Student: What is the target, and where does the binder sit?

Tutor: It is a helix-turn-helix transcriptional regulator, or possibly one domain of it. The site is a largely helical surface with many hydrophobic side chains, mostly in the second half of the chain. Every structure and outcome here is computed, with no binding measured.

Student: The target sequence is: MKNPIPERLKQARKKAKLSQKSLGESIGMDASSASPRMNQYEKGKHAPDVQTLKLIADELGVPLNYFFCEDESSAELACMIYEMTESERRNLLQH

The starting design, a two-helix minibinder of 63 residues, is: MDLENMTIDEVIEYISRPWRRMVERLKPIVERRLEEAEENGSESPSTLRLLRRLDRVFQKRDQ

Backbone model:
């Protein structure tokens, strides 16, 4: 089983135009450790726990399940549904 | 749902599985609504745009 978290984190961070340091600081890491800790997550050397992933997801504007999407199309779909308004979501599910 | 006490496996079970079920439900709905819109123009422009975006992503997954 492929670990999608490192790639999804890097993609979402770059889309948000945040450095590893800026993202780490925004979720509460010390300035001295933010960059190396975020880099370890993106290299797959250290796995963030669920609470850390949720903070990252909220800061980057992606749903939590985005980090578990193994393929690019599934990740794109997760973000599309997350960005929908309540009205759009109801429209799609109505029969 | 208390995220502070969830493991990664619990996130997969309680978040990823319901999401996957919703995706399976959406695919045939999108296909049907696009076919009907092509036949009789039944959908608003904004709805049609959303349906086409979703259909394009579904086609990527099938390839």
């Amino acid at each position: 089983m492929k670990n999608p978290i490192p790639e999804r984190l890097k993609q979402a961070r770059k889309k948000a135009k945040l450095s590893q340091k800026s993202l780490g600081e925004s979720i509460g890491m010390d300035a001295s450790s933010a960059s190396p800790r975020m880099n370890q997550y993106e290299k797959g050397k250290h796995a963030p726990d669920v609470q850390t992933l949720k903070l990252i997801a909220d800061e980057l504007g992606v749903p939590l399940n985005y980090f578990f999407c193994e393929d690019e199309s599934s990740a794109e779909l997760a973000c599309m549904i997350y960005e929908m308004t309540e009205s759009e979501r109801r429209n799609l599910l109505q029969h | 749902m208390d995220l502070e006490n969830m493991t990664i496996d619990e996130v997969i079970e309680y978040i990823s599985r319901p999401w996957r079920r919703m995706v399976e439900r959406l695919k045939p709905i999108v296909e049907r609504r696009l076919e009907e819109a092509e036949e009789n123009g039944s959908e608003s422009p904004s709805t049609l745009r959303l349906l086409r975006r979703l259909d394009r992503v579904f086609q990527k997954r099938d390839q």

What happens in the first step, with alanine in place of the binder's Leu51?

Tutor: Leu51, in the second helix, only grazes the target's Leu92. The modelled interface holds level, so the starting design remains the running best. Alanine grazes the same residue, suggesting that the larger side chain contributes little here.

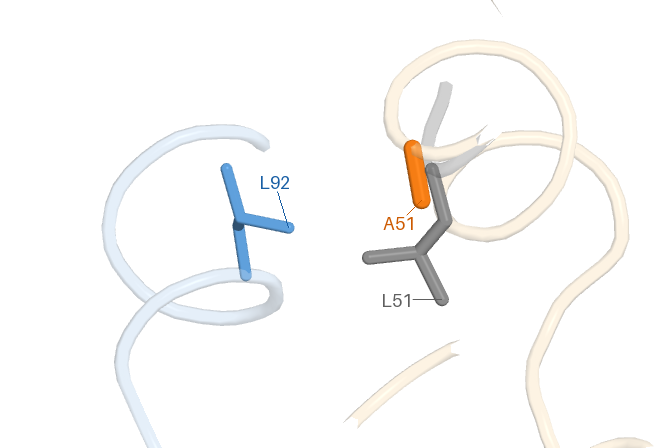
Alanine in place of Leu51 near Leu92, with the old side chain gray, the new one orange and target residues blue. Only one of the repeated predictions is pictured each time, with dashes for its possible hydrogen bonds; only those that persist from model to model count as bonds in the text.

Student: What about phenylalanine in place of Trp19, with arginine in place of Lys60?

Tutor: Trp19, in the first helix, rests on the target's Asn65, Leu77 and Ala78, while Lys60, in the second, forms a salt bridge with its Glu76. The modelled interface improves, and both replacements are kept. Phenylalanine trades Asn65 for Ile81, and arginine preserves the bridge. The smaller ring may fit this hydrophobic patch better, though either replacement could be responsible.

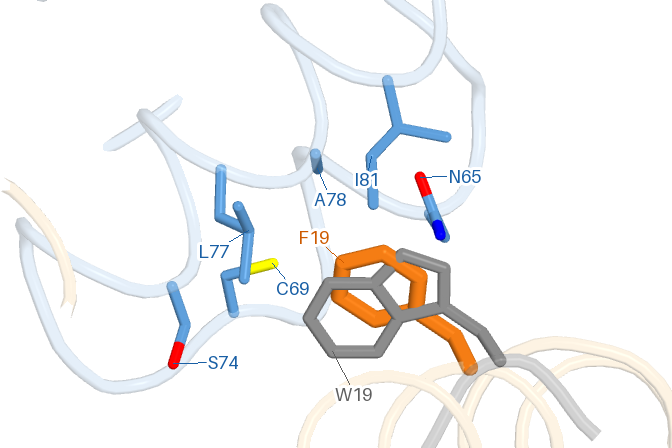
Phenylalanine in place of Trp19, among target residues including Asn65, Leu77, Ala78 and Ile81.

Student: And glutamine in place of Val11, with methionine in place of Arg61?

Tutor: Val11, in the first helix, touches the target's Val50, Leu64 and Phe68. Arg61, in the second, lies against its Ser73 and makes a backbone hydrogen bond there. Again the modelled interface improves, giving a new running best. Glutamine retains only Phe68, but methionine reaches both Ser73 and Leu77, and the binder's Ile12 picks up the target's Pro4 and Glu70. Methionine's nonpolar chain plausibly suits Leu77, but its share of the gain is unknown.

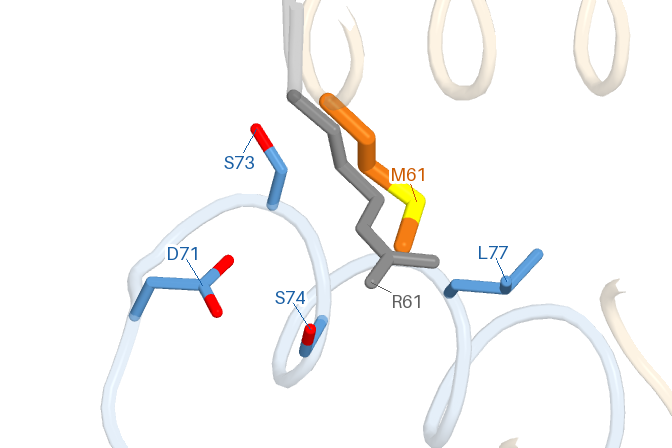
Methionine in place of Arg61, with the target's Asp71, Ser73, Ser74 and Leu77.

Student: How about arginine in place of Leu26 and lysine in place of Arg33?

Tutor: Both are in the first helix. Leu26 contacts the target's Leu92 and Leu93, and Arg33 hydrogen-bonds to its Asn91, backbone included. The modelled interface deteriorates, so the pair is dropped. Arg26 keeps only Leu93, while Lys33 lies against Asn91 and Leu92 with just the backbone bond left. A charge among leucines or the missing hydrogen bond could be the cost.

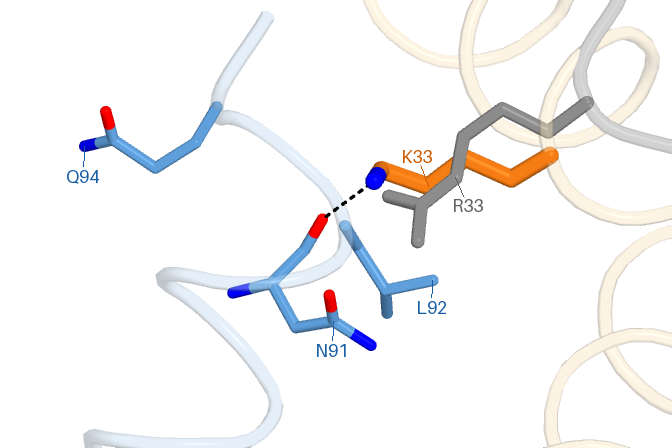
Lysine in place of Arg33, beside the target's Asn91, Leu92 and Gln94.

Student: What follows from leucine in place of both Asp9 and Arg53?

Tutor: Asp9, in the first helix, touches the target's Met1, and Arg53, in the second, leans on its Met80. With these replacements the modelled interface deteriorates, and neither is kept. Leu9 still meets Met1, while Leu53 hardly reaches Met80. Removing two charges might matter, but the contacts offer no firm explanation.

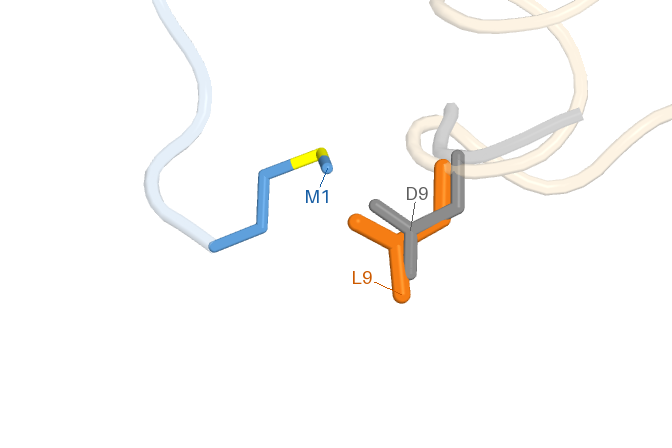
Leucine in place of Asp9, next to the target's Met1.

Student: Suppose we have alanine in place of Phe19 and tyrosine in place of Arg25?

Tutor: Phe19 covers the target's Leu77 and Ala78, while Arg25, also in the first helix, just brushes its Leu93. The modelled interface deteriorates sharply, and the running best stands. The binder can no longer be placed reliably, so there are no new contacts to read. Losing the ring probably leaves a hydrophobic gap, although the tyrosine may contribute.

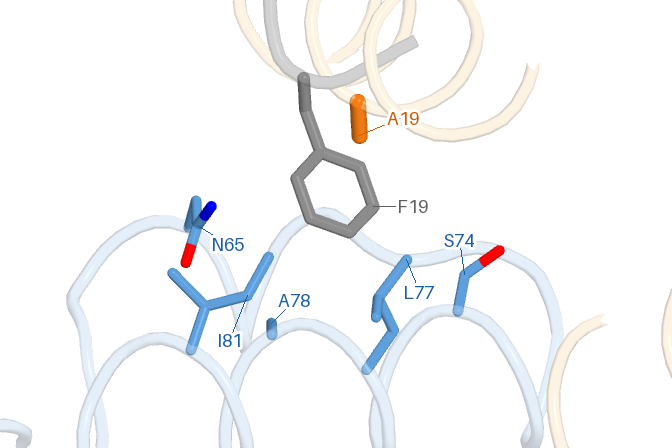
Alanine in place of Phe19, shown with target residues including Leu77, Ala78 and Ile81.

Student: And isoleucine in place of Val30, with phenylalanine in place of Leu50?

Tutor: Val30, in the first helix, skims the target's Leu92, and Leu50, in the second, sits on its Met84. Here the modelled interface deteriorates, so both are discarded. Ile30 settles against Leu92 and Phe50 adds Met80, but the binder's Leu54 loses Met84 and Leu92. The added bulk may displace a neighbour that already fits.

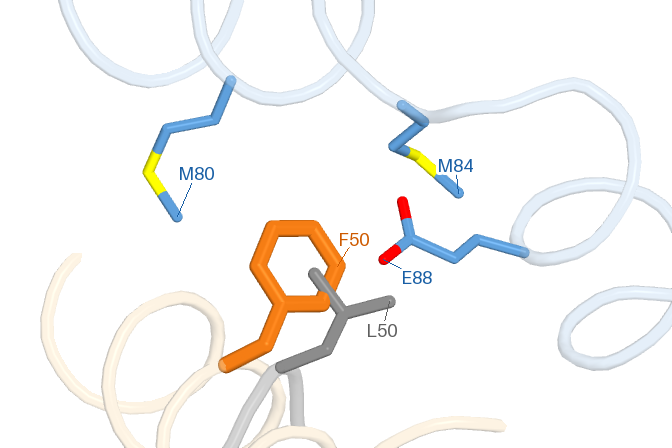
Phenylalanine in place of Leu50, near the target's Met80, Met84 and Glu88.

Student: What does glutamate in place of Ile15 do?

Tutor: Ile15, in the first helix, lies against the target's Asn65 and Phe68. The modelled interface deteriorates, and isoleucine stays. Glutamate retains only Phe68, and the binder's Ile12, Met22 and Val57 each lose a contact. A carboxylate is costly to shield from water, which likely makes it a poor partner for this aromatic surface.

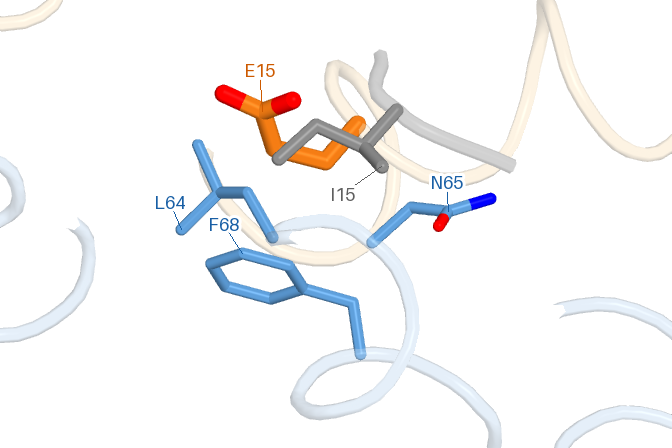
Glutamate in place of Ile15, facing the target's Leu64, Asn65 and Phe68.

Student: What about glutamate in place of Ile29, with tryptophan in place of Phe58?

Tutor: Ile29, in the first helix, has a marginal contact with the target's Leu92, and Phe58, in the second, rests on its Leu77. The modelled interface deteriorates greatly, ruling out the pair. Glu29 meets His95, Trp58 still touches Leu77, and the binder's Gln11 loses Phe68. Crowding or the new charge may be involved, but these modest shifts do not explain so large a fall.

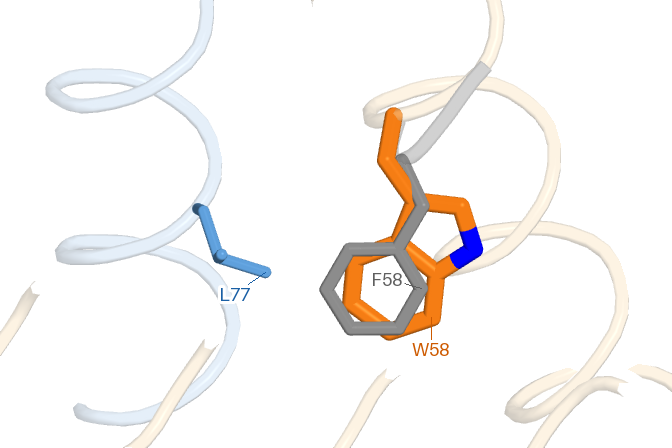
Tryptophan in place of Phe58, against the target's Leu77.

Student: And glutamate in place of Arg53, alone?

Tutor: Arg53 still leans on the target's Met80. The modelled interface is essentially unchanged, as is the running best. Glutamate scarcely touches Met80, so neither that contact nor the positive charge seems essential. The earlier loss with leucine here may therefore reflect its nonpolar character or the accompanying replacement.

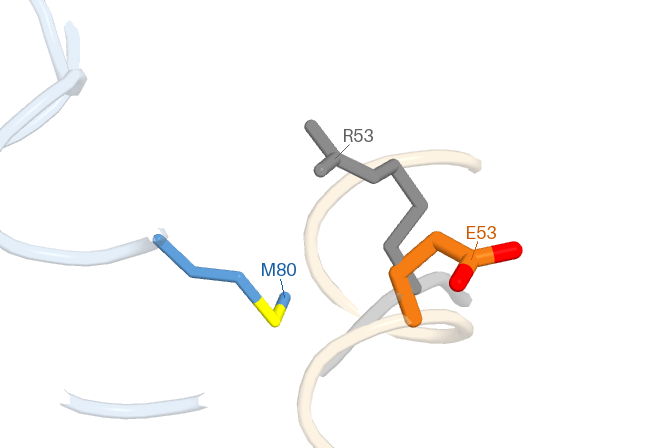
Glutamate in place of Arg53, near the target's Met80.

Student: How does the design fare with methionine in place of Leu3 and threonine in place of Met61?

Tutor: Leu3, in the opening loop, contacts the target's Val50, and Met61 spans its Ser73 and Leu77. The modelled interface deteriorates, and the earlier residues remain. Met3 adds Phe68, but Thr61 loses Leu77 and only brushes Ser73. Threonine may be too short, though its effect is not isolated.

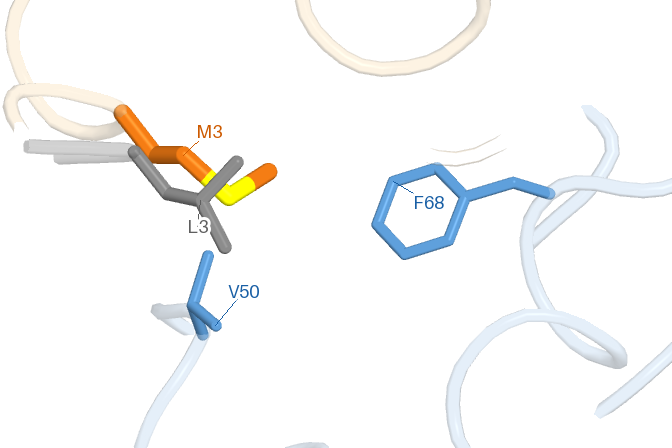
Methionine in place of Leu3, with the target's Val50 and Phe68.

Student: What of phenylalanine in place of Ile15, with glutamine in place of Met22?

Tutor: Ile15 touches the target's Asn65 and Phe68, and Met22, farther along that helix, touches its Ile81. The modelled interface improves, and this becomes the running best. Phe15 keeps both partners and adds Leu64. Gln22 only grazes Ile81, which the binder's Leu26 now reaches. A broader nonpolar side chain at 15 is a plausible cause, consistent with the glutamate result, but glutamine may help too.

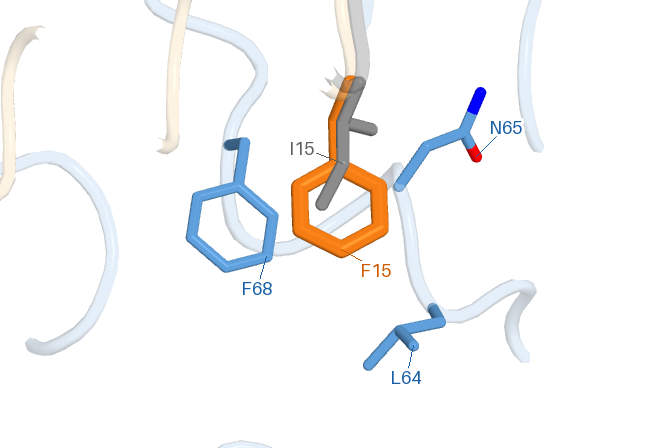
Phenylalanine in place of Ile15, beside the target's Leu64, Asn65 and Phe68.

Student: And glutamate in place of Asp9, with isoleucine in place of Val57?

Tutor: Asp9 now skims the target's Lys2, while Val57, in the second helix, nestles among its Ser73, Glu76, Leu77 and Met80. The modelled interface stays about the same, so neither is adopted. Glu9 brushes Met1, and Ile57 keeps every partner except Met80. Both replacements preserve the chemistry, which may be why little changes.

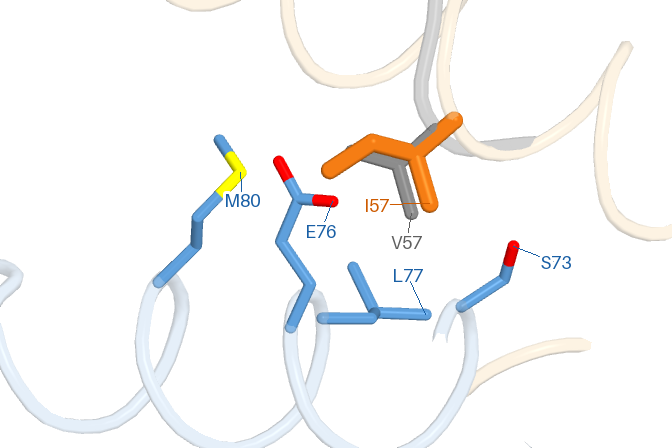
Isoleucine in place of Val57, among the target's Ser73, Glu76, Leu77 and Met80.

Student: What happens with valine in place of Glu43?

Tutor: Glu43 lies in the loop between the binder's helices, with no lasting target contact. The modelled interface improves, and valine joins the running best. It makes no lasting contact either. Elsewhere, the binder's Ile29 gains the target's Leu93, Leu51 gains Leu92, and Arg33 bonds to Leu92's backbone, while two other contacts disappear. The effect seems indirect, perhaps through loop shape or overall charge.

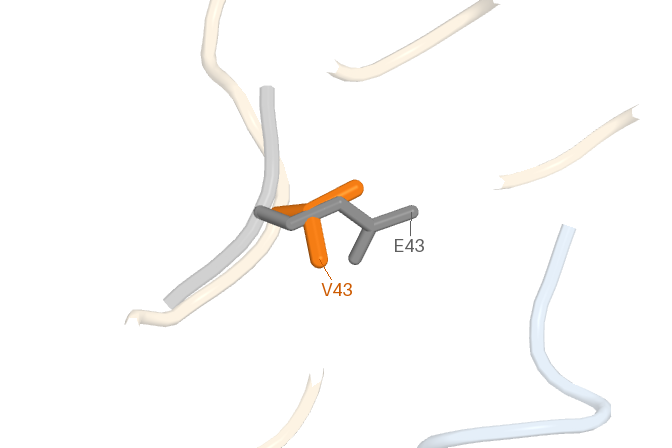
Valine in place of Glu43, with no target residue near enough to be shown.

Student: And valine in place of Arg33?

Tutor: Arg33 now hydrogen-bonds to the backbone of the target's Asn91 and Leu92 and lies against its Gln94. The modelled interface deteriorates, so arginine stays. Valine touches only His95, and the binder's Ile29 and Leu54 lose hydrophobic contacts. Valine's side chain cannot donate hydrogen bonds, so this end of the interface probably loses an anchor.

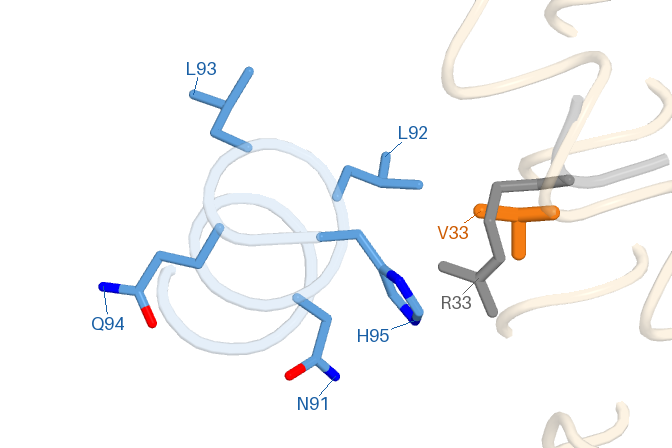
Valine in place of Arg33, alongside the target's Asn91 through His95.

Student: What if glutamate in place of Asp9 accompanies valine in place of Arg33?

Tutor: Asp9 now grazes the target's Met1, and Arg33 has the same backbone bonds. Once more the modelled interface deteriorates, and the running best is retained. Glu9 has no persistent contact, Val33 meets His95, and Leu54 again loses the target's Met84 and Leu92. Since valine alone also does harm, it is the likely cause.

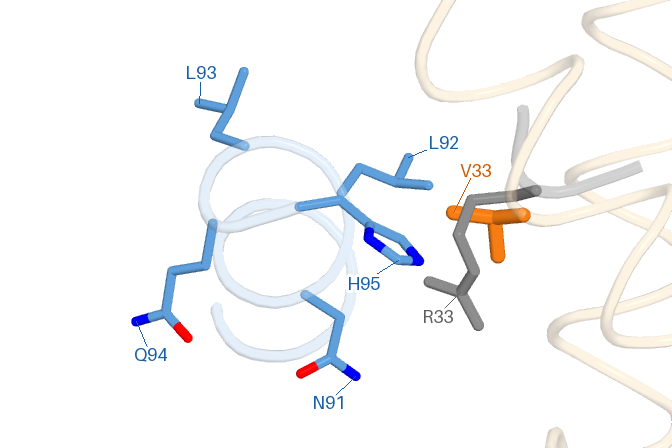
Valine in place of Arg33 in the paired replacement, with the target's Asn91 through His95.

Student: Which design is best overall?

Tutor: The one carrying Gln11, Phe15, Phe19, Gln22, Val43, Arg60 and Met61. Its modelled interface improves greatly on the start and is predicted with confidence.

Its sequence is: MDLENMTIDEQIEYFSRPFRRQVERLKPIVERRLEEAEENGSVSPSTLRLLRRLDRVFQRMDQ

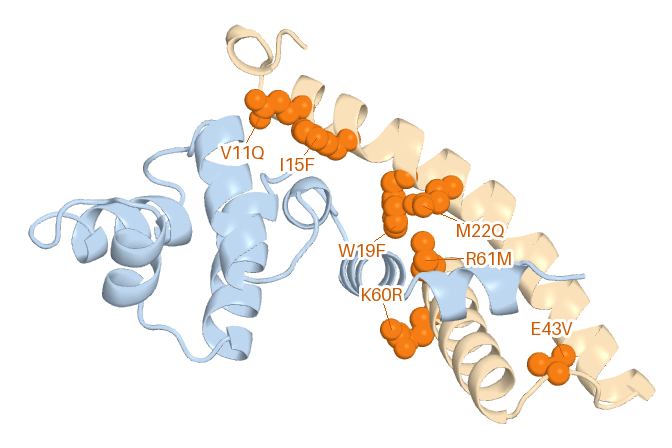
The final complex, with the target pale blue, the binder pale orange and side chains that differ from the start as orange spheres.

Student: So what does this target want from a binder?

Tutor: The predictions favor a hydrophobic face with polar anchors. On the binder, that means phenylalanine at 15 against the target's Leu64 and Phe68, and at 19 against its Leu77 and Ala78. The binder's Val57, Phe58 and Met61 also surround Leu77, while Leu26 covers the target's Ile81 and Leu50 and Leu54 cover its Met84. Arginine at 33 supplies hydrogen bonds to the target's backbone, and a positive side chain at 60 pairs with its Glu76. Binder positions 51 and 53 appear more tolerant, and valine in the loop at 43 helps without steady contact.

The clearest things to avoid are glutamate at 15 and valine at 33. Paired replacements also caution, less certainly, against shrinking 19 or 61, putting charge at 26 or 29, and adding bulk at 30, 50 or 58.